# Side-chain swaps in a nanobody against an FHA domain-containing protein

The target is an FHA domain-containing protein from an Armatimonadota bacterium.

Target sequence: MRNDPSDPKRRQELEDTQLLRRALSGEAARQTQAQWATQCTVEVYDVEGNLLEMRTVPAEGLTIGRAADRDLRLPDRTVSRQHARIERVDGRYYLDDTGSLNDTLIDGEPVRGRAQLYDGATLTVGLHQLRITVR

Starting nanobody, numbered sequentially along the chain: QVQLQESGGGLVQAGGSLRLSCAASGSLSSDSRMGWYRQAPGKLRELVAAITNSGGPNYADSVKGRFTISRDNAKNTVYLQMNSLKAEDTAVYYCNARQRVDDYYYLYWGQGTQVTVSS

Backbone model:
Amino acid sequence: MRNDPSDPKRRQELEDTQLLRRALSGEAARQTQAQWATQCTVEVYDVEGNLLEMRTVPAEGLTIGRAADRDLRLPDRTVSRQHARIERVDGRYYLDDTGSLNDTLIDGEPVRGRAQLYDGATLTVGLHQLRITVR
Amino acid sequence: QVQLQESGGGLVQAGGSLRLSCAASGSLSSDSRMGWYRQAPGKLRELVAAITNSGGPNYADSVKGRFTISRDNAKNTVYLQMNSLKAEDTAVYYCNARQRVDDYYYLYWGQGTQVTVSS
């Protein structure tokens, strides 16, 4: 049962939810929330729309590319070896194209320089699509 | 340096037909693949159909038997005949080309053409 109060993990999740609600109350909490993103997740899709994996962007950032040493490896040949990177700067998440052959797109527009990511953005990396959630 | 130009989109009644065309300007090698993707609002872009230079077609399951892709290599043009259209076919349709030059795979996209299927 997901609502078993004797489950320590369930109890911690309920306490975390209550703490978040308190943190979001009041005007100061809302201003702090709007200024600071705490998480960015990436859903990776293939050309057929199948979800391949889901990743959380770590504090050090997330490198994207075909090369095996990339944090998010996309082995499709339309993806450059060192294609793009996501990084967190001052509580915001940014996308940078690191020299891709086929560009990196945010909602259909090529990245120029470093671009801020927003919740619900869709990235195009080669033939892959990456759905972004920022909270 | 390949540019793709789509045409043939529009508003059509369910059960109707449309034919999309996409002309490529610039050089496409004989080692190339052209095709169509579509994107409905709030959804990801998905492959609809693709065809190699030698004429081998490939279709998404959702369109098999209703859509036909063909290619005129002399005109560098790909066509998508869409029959028995359904509301769920409503989307922006994008032409795509992929060609290999040496060890590199280049992608080209058109700007898209709207297809709207009304019930």
């Amino acid at each position: 049962m997901r609502n078993d109060p004797s489950d320590p993990k369930r109890r911690q999740e309920l306490e975390d939810t209550q703490l978040l609600r308190r943190a979001l109350s009041g005007e100061a909490a809302r201003q702090t929330q709007a200024q600071w993103a705490t998480q960015c997740t990436v859903e990776v899709y293939d050309v057929e729309g199948n979800l391949l994996e889901m990743r959380t962007v770590p504090a050090e950032g997330l490198t994207i590319g075909r090369a095996a040493d990339r944090d998010l490896r996309l082995p499709d040949r339309t993806v450059s070896r060192q294609h793009a990177r996501i990084e967190r700067v001052d509580g915001r998440y940014y996308l940078d194209d690191t020299g891709s052959l086929n560009d990196t797109l945010i909602d259909g527009e090529p990245v120029r320089g470093r671009a801020q990511l927003y919740d619900g953005a869709t990235l195009t990396v080669g033939l892959h699509q990456l759905r972004i959630t920022v909270r | 340096q390949v540019q793709l130009q789509e045409s043939g989109g529009g508003l059509v009644q369910a059960g109707g037909s449309l034919r999309l065309s996409c002309a490529a300007s610039g050089s496409l090698s004989s080692d190339s693949r052209m095709g169509w993707y579509r994107q409905a609002p709030g959804k990801l872009r998905e492959l609809v159909a693709a065809i190699t230079n030698s004429g081998g077609p490939n279709y998404a399951d959702s369109v098999k038997g209703r859509f036909t892709i063909s290619r005129d290599n002399a005109k560098n043009t790909v066509y998508l005949q869409m029959n028995s259209l359904k509301a769920e076919d409503t989307a922006v349709y994008y032409c795509n080309a992929r060609q290999r030059v040496d060890d590199y795979y280049y992608l080209y996209w058109g700007q898209g053409t709207q297809v709207t299927v009304s019930s």

All structures and binding effects described here are computed, not measured.

## CDR3 and the target's loops

Round 1 swaps the binder's Arg98→Glu and Tyr105→Arg. Arg98 only grazes the target's Thr78 and Leu127, while Tyr105 lies against the target's Arg77 and Thr78 and hydrogen-bonds through its backbone to Asn102. The result is a large predicted loss, and the starting design remains the running best. The variant cannot be placed with confidence. Putting a positive charge beside the target's Arg77 may be costly, though either swap could be responsible.

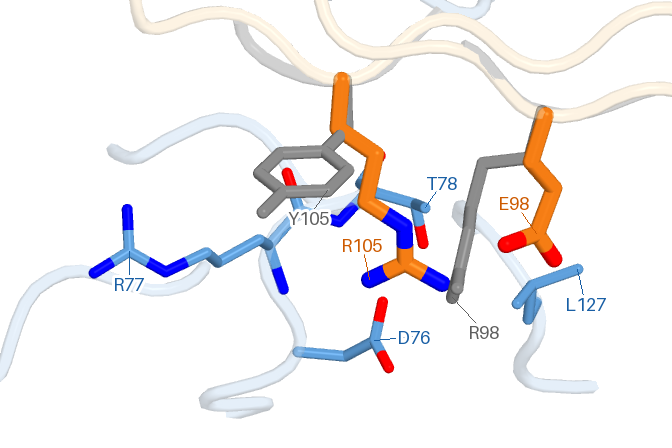
Tyr105→Arg and Arg98→Glu laid onto the earlier pose near the target's Arg77, Thr78 and Leu127, with old side chains gray, new ones orange and target residues blue. Here and below, any dashes link polar atoms that lie close in one sampled model; the text follows the consensus of the predictions, so the two can differ.

Round 2 pairs Arg98→Lys with Tyr104→Thr, replacing a ring that rests on the target's Leu101. This is predicted to be severely damaging, and no reliable pose emerges. Lysine preserves the charge at 98, so one possibility is that threonine is too short to stand in for tyrosine.

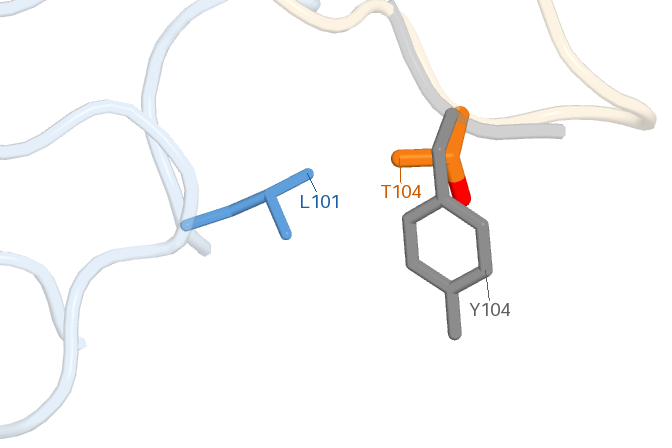
Tyr104→Thr beside the target's Leu101.

In round 3, Tyr105→Gln and Tyr106→His replace the ring on the target's Arg77 and Thr78 and another ring on its Leu101. The pair is computed to be highly unfavorable. The binder adopts a different pose, with Gln105 along the target's Arg112 to Gln116 and His106 hydrogen-bonded to its Tyr94. New hydrogen bonds elsewhere apparently do not make up for leaving the original site.

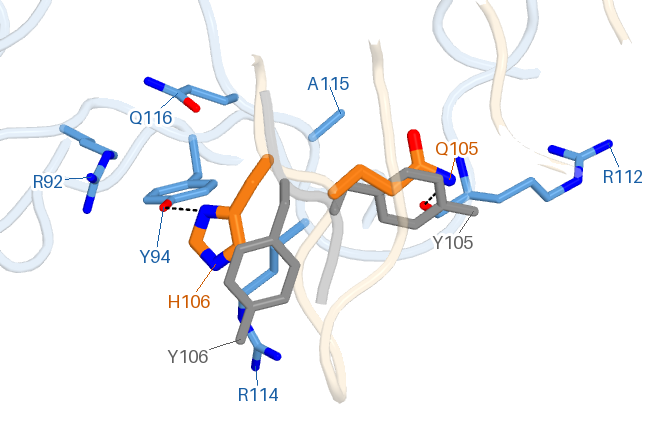
Tyr105→Gln and Tyr106→His near the target's Tyr94, Arg112, Arg114 and Gln116, with the old binder laid onto the new pose.

Round 4 tries Tyr106→Arg and Leu107→Gly. Tyr106 touches the target's Leu101, and Leu107 nestles among its Thr78, Asn102, Gly126 and Leu127, with a backbone hydrogen bond to Asn102. A large predicted loss follows, with no dependable pose. Glycine removes the leucine side chain and loosens the backbone, which plausibly costs the loop an anchor.

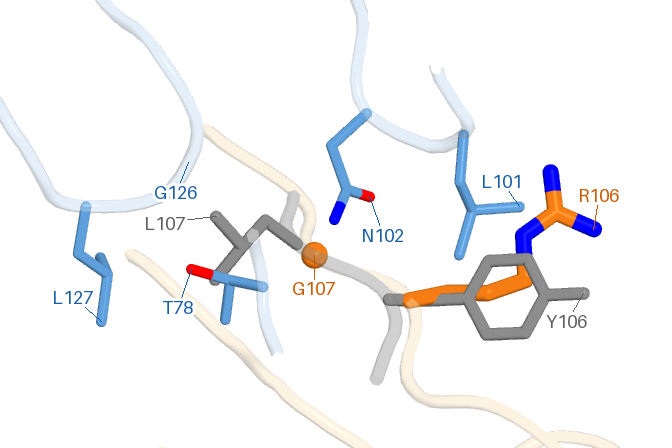
Leu107→Gly and Tyr106→Arg laid onto the earlier pose near the target's Thr78, Leu101, Asn102 and Leu127.

Round 5 exchanges rings with Tyr105→Trp and Tyr106→Phe, at the positions facing the target's Arg77 and Thr78 and its Leu101, respectively. The change is predicted to be very harmful. Yet both new rings keep the old contacts, and the binder's Arg98 now rests on the target's Leu127. The contacts do not explain this result.

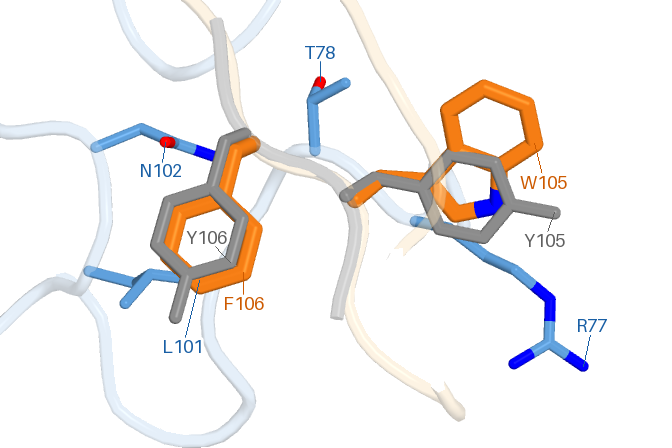
Tyr105→Trp and Tyr106→Phe with the target's Arg77, Thr78, Leu101 and Asn102.

Round 6 makes Tyr104→Phe, on the target's Leu101, and Leu107→Ile, between its Thr78 and Leu127. Together they are computed to be strongly unfavorable, and the model settles on no trustworthy pose. Isoleucine branches closer to the backbone than leucine and may fit poorly, or the lost hydroxyl at 104 may matter.

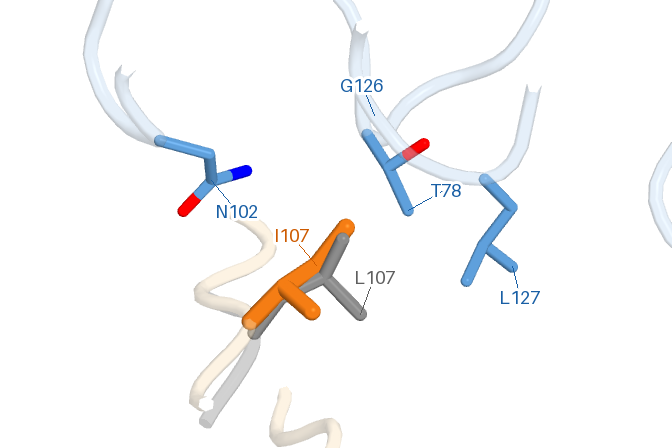
Leu107→Ile among the target's Thr78, Asn102, Gly126 and Leu127.

Round 7 combines Tyr104→Ile with Tyr105→Gln, removing a ring from the target's Leu101 and another from its Arg77 and Thr78. The outcome is a predicted loss, so the starting design is still the running best. In a different pose, Ile104 meets the target's Tyr94 and Arg114, and Gln105 hydrogen-bonds along its Pro110 to Gln116 stretch. Both variants with Gln105 move to this region, suggesting that Tyr105 helps hold the original pose.

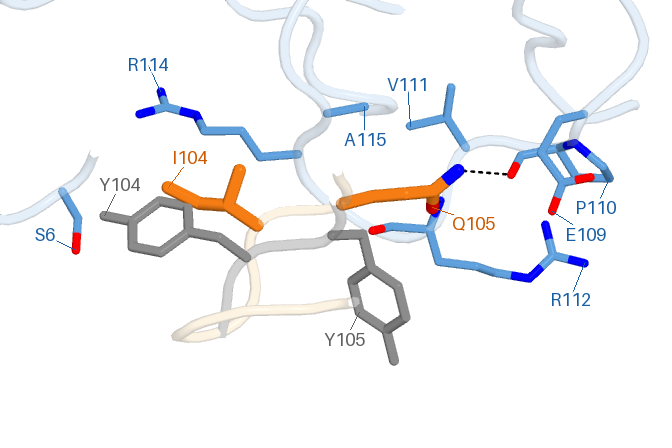
Tyr105→Gln and Tyr104→Ile near the target's Pro110, Arg112, Arg114 and Ala115, with the old binder laid onto the new pose.

## CDR2

Round 8 introduces Asn53→Ser and Gly56→Ser, where neither old residue makes lasting contact with the target. The pair is predicted to be advantageous, and both swaps pass into the running best. Neither serine makes lasting contact either, so any benefit is presumably indirect, perhaps through the shape or stiffness of CDR2.

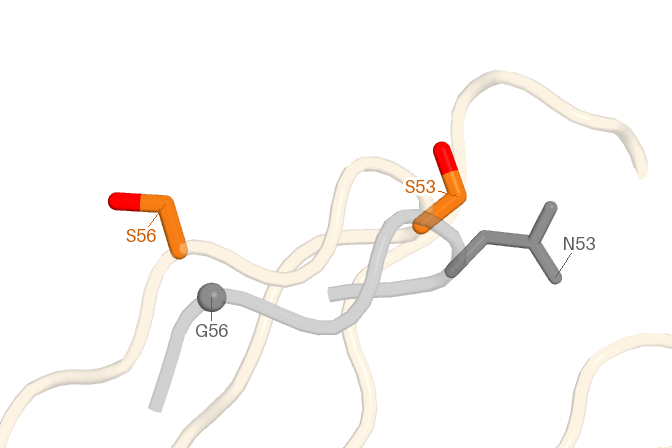
Asn53→Ser and Gly56→Ser, with no target residue close enough to be drawn.

## CDR3 around the target's Arg66, Arg77 and Leu101

Round 9 swaps Arg100→Trp and Asp103→Glu. Arg100 sits near the like charge of the target's Arg77, and Asp103 brushes its Arg66 and Arg77. The computed effect is highly unfavorable. Trp100 lies against Arg77, but Glu103 has no persistent contact and the pose shifts. The binder's Leu47 loses its backbone hydrogen bond and packing with the target's Val47, and Tyr105 loses a backbone hydrogen bond that the running best makes with Arg77. Removing a repulsion seems not to repay that disruption.

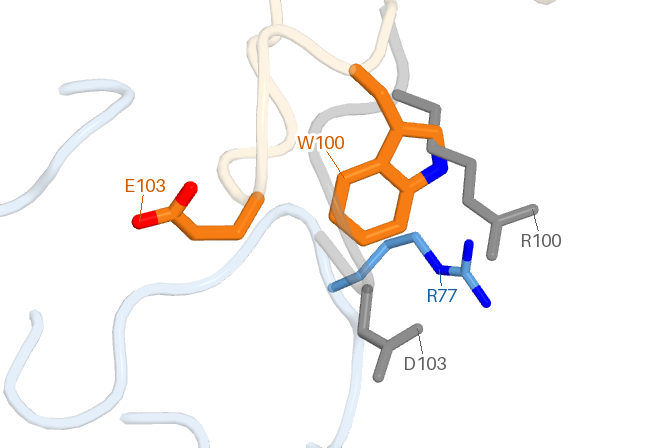
Asp103→Glu and Arg100→Trp near the target's Arg77, with the old binder laid onto the new pose.

In round 10, Asp103→Gly removes the acid near the target's Arg66 and Arg77, and Tyr105→Met replaces the ring on its Arg77 and Thr78. This brings a large predicted loss and no convincing pose. The loop may miss the negative charge, the flat ring, or both.

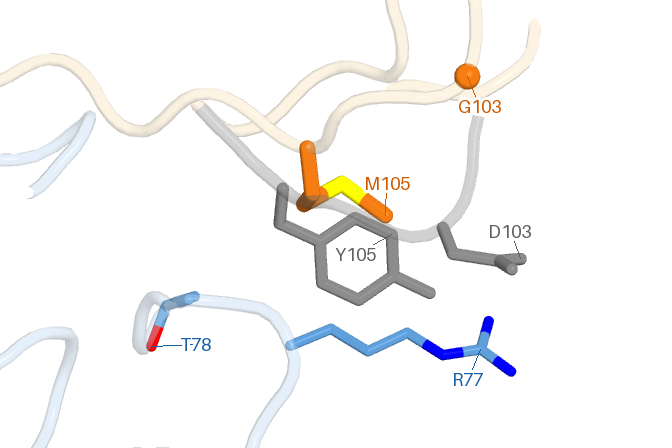
Tyr105→Met and Asp103→Gly laid onto the earlier pose near the target's Arg77 and Thr78.

Round 11 tests Tyr104→Arg, on the target's Leu101, with Leu107→Ala, amid its Thr78, Asn102, Gly126 and Leu127. The combination is predicted to be severely damaging, and the binder's placement is uncertain. Alanine would fill little of leucine's space, while Arg104 would add positive charge near the target's arginines.

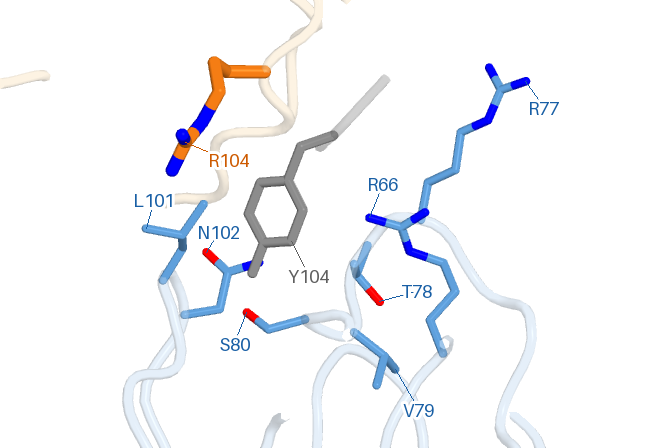
Tyr104→Arg laid onto the earlier pose near the target's Arg66, Arg77, Ser80 and Leu101.

Round 12 makes Tyr104→Leu and Tyr105→Glu, replacing rings that lie on the target's Leu101 and on its Arg77 and Thr78. These are predicted to be harmful, leaving the round 8 design as the running best. Both new residues retain the old contacts, and the binder's Arg98 comes to rest on the target's Leu127. Glu105 forms no salt bridge with Arg77, and the smaller side chains may cover the surface less well.

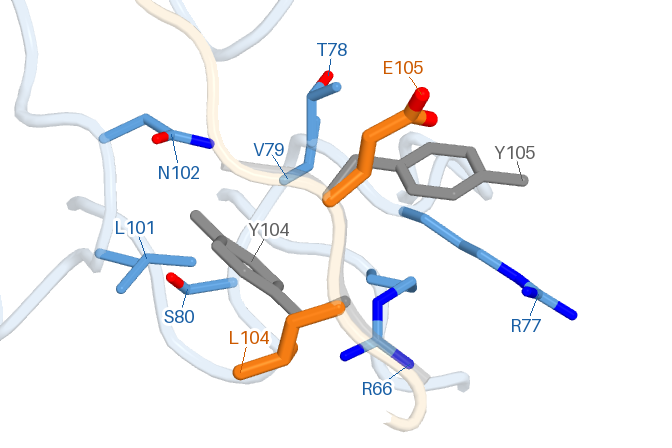
Tyr105→Glu and Tyr104→Leu with the target's Arg77, Thr78, Leu101 and Asn102.

Round 13 pairs Arg100→Lys, near the positive charge of the target's Arg77, with Tyr106→Arg, on its Leu101. The result is a predicted gain, and the running best takes up both swaps. Lys100 still faces a like charge. Arg106 keeps the packing on Leu101 and adds a hydrogen bond to its backbone, which may help, although neither swap is tested alone. Arg106 also appears in round 4, so that loss now points more toward Leu107→Gly.

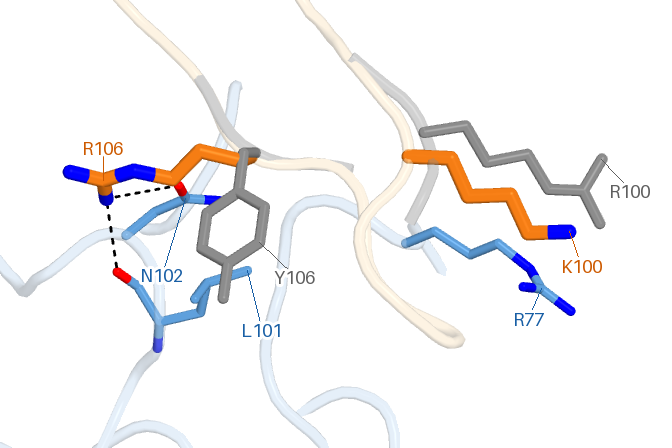
Tyr106→Arg and Arg100→Lys with the target's Arg77, Leu101 and Asn102.

Round 14 tries Arg98→Asn and Asp103→Lys. Arg98 just reaches the target's Thr78. In the running best, Asp103 now forms salt bridges with the target's Arg66 and Arg81 and hydrogen-bonds through its backbone to Arg77. The predicted loss is large, and no credible pose is found. Reversing the charge at 103 probably turns attraction into repulsion, though Asn98 may contribute.

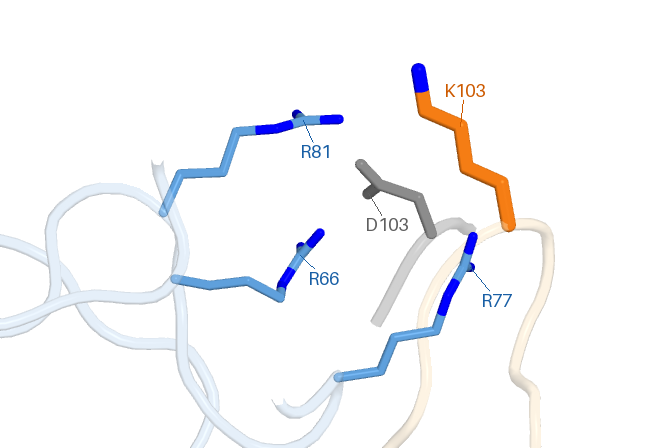
Asp103→Lys laid onto the earlier pose near the target's Arg66, Arg77 and Arg81.

Round 15 swaps Asp102→Ser and Tyr104→Gln. The binder's Asp102 has no lasting contact, while Tyr104 now rests on the target's Ser80 and Leu101. The pair is computed to be favorable and joins the running best. Gln104 preserves that packing and hydrogen-bonds to both the side chain and backbone of Ser80. Ser102 remains without a lasting partner, and Arg106 loses its hydrogen bond to the target's Leu101. Glutamine's amide seems well matched to Ser80, but an indirect effect of Ser102 cannot be excluded.

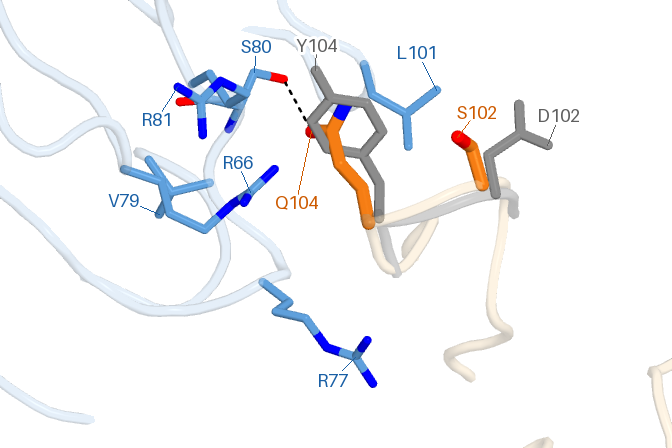
Tyr104→Gln and Asp102→Ser near the target's Arg66, Ser80, Arg81 and Leu101.

## The whole interface

The best design overall comes from round 15 and carries Asn53→Ser, Gly56→Ser, Arg100→Lys, Asp102→Ser, Tyr104→Gln and Tyr106→Arg. It shows a large predicted gain over the start, and its interface is modelled with confidence.

Best design: QVQLQESGGGLVQAGGSLRLSCAASGSLSSDSRMGWYRQAPGKLRELVAAITSSGSPNYADSVKGRFTISRDNAKNTVYLQMNSLKAEDTAVYYCNARQKVSDQYRLYWGQGTQVTVSS

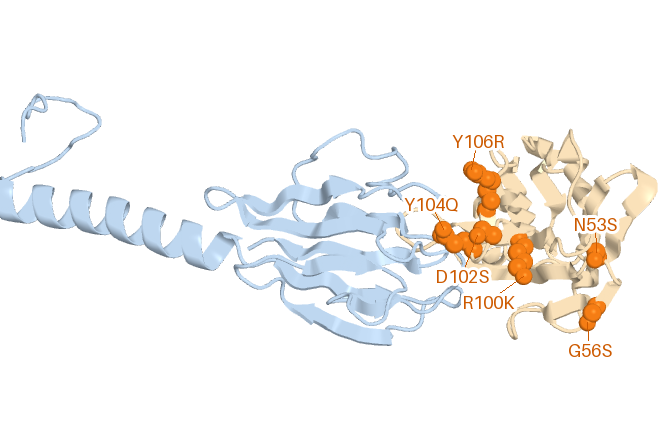
The whole final complex, with the target pale blue, the binder pale orange and side chains that differ from the start as orange spheres.

The predictions favor a binder that grips the target's loops with CDR3 and braces itself with framework residues. In the framework, Leu44 lies on the target's Tyr45, Gln129 and Arg131, and the backbones of Arg45 and Leu47 hydrogen-bond to its Gln129 and Val47, respectively. The binder's Tyr37 and Trp109 add rings against the target's Leu127. None of these positions is varied here.

In CDR3, the predictions favor aspartate at 103 for a salt bridge with the target's Arg66, and glutamine at 104 for hydrogen bonds with its Ser80. They prefer tyrosine at 105 against the target's Arg77 and leucine at 107 among its Thr78, Gly126 and Leu127, with both backbones bonded to its Asn102. Position 106 accepts tyrosine or the long side chain of arginine on the target's Leu101. The serines at 53, 56 and 102 and the lysine at 100 are worth keeping, though the contacts do not show why.

The predictions argue against replacing Arg98, Asp103, Tyr105 or Leu107, even with similar residues, although every such loss comes from a pair of swaps. Above all, they suggest avoiding positive charge at 103 or 105, a smaller side chain at 107, and new contacts gained at the expense of the original pose.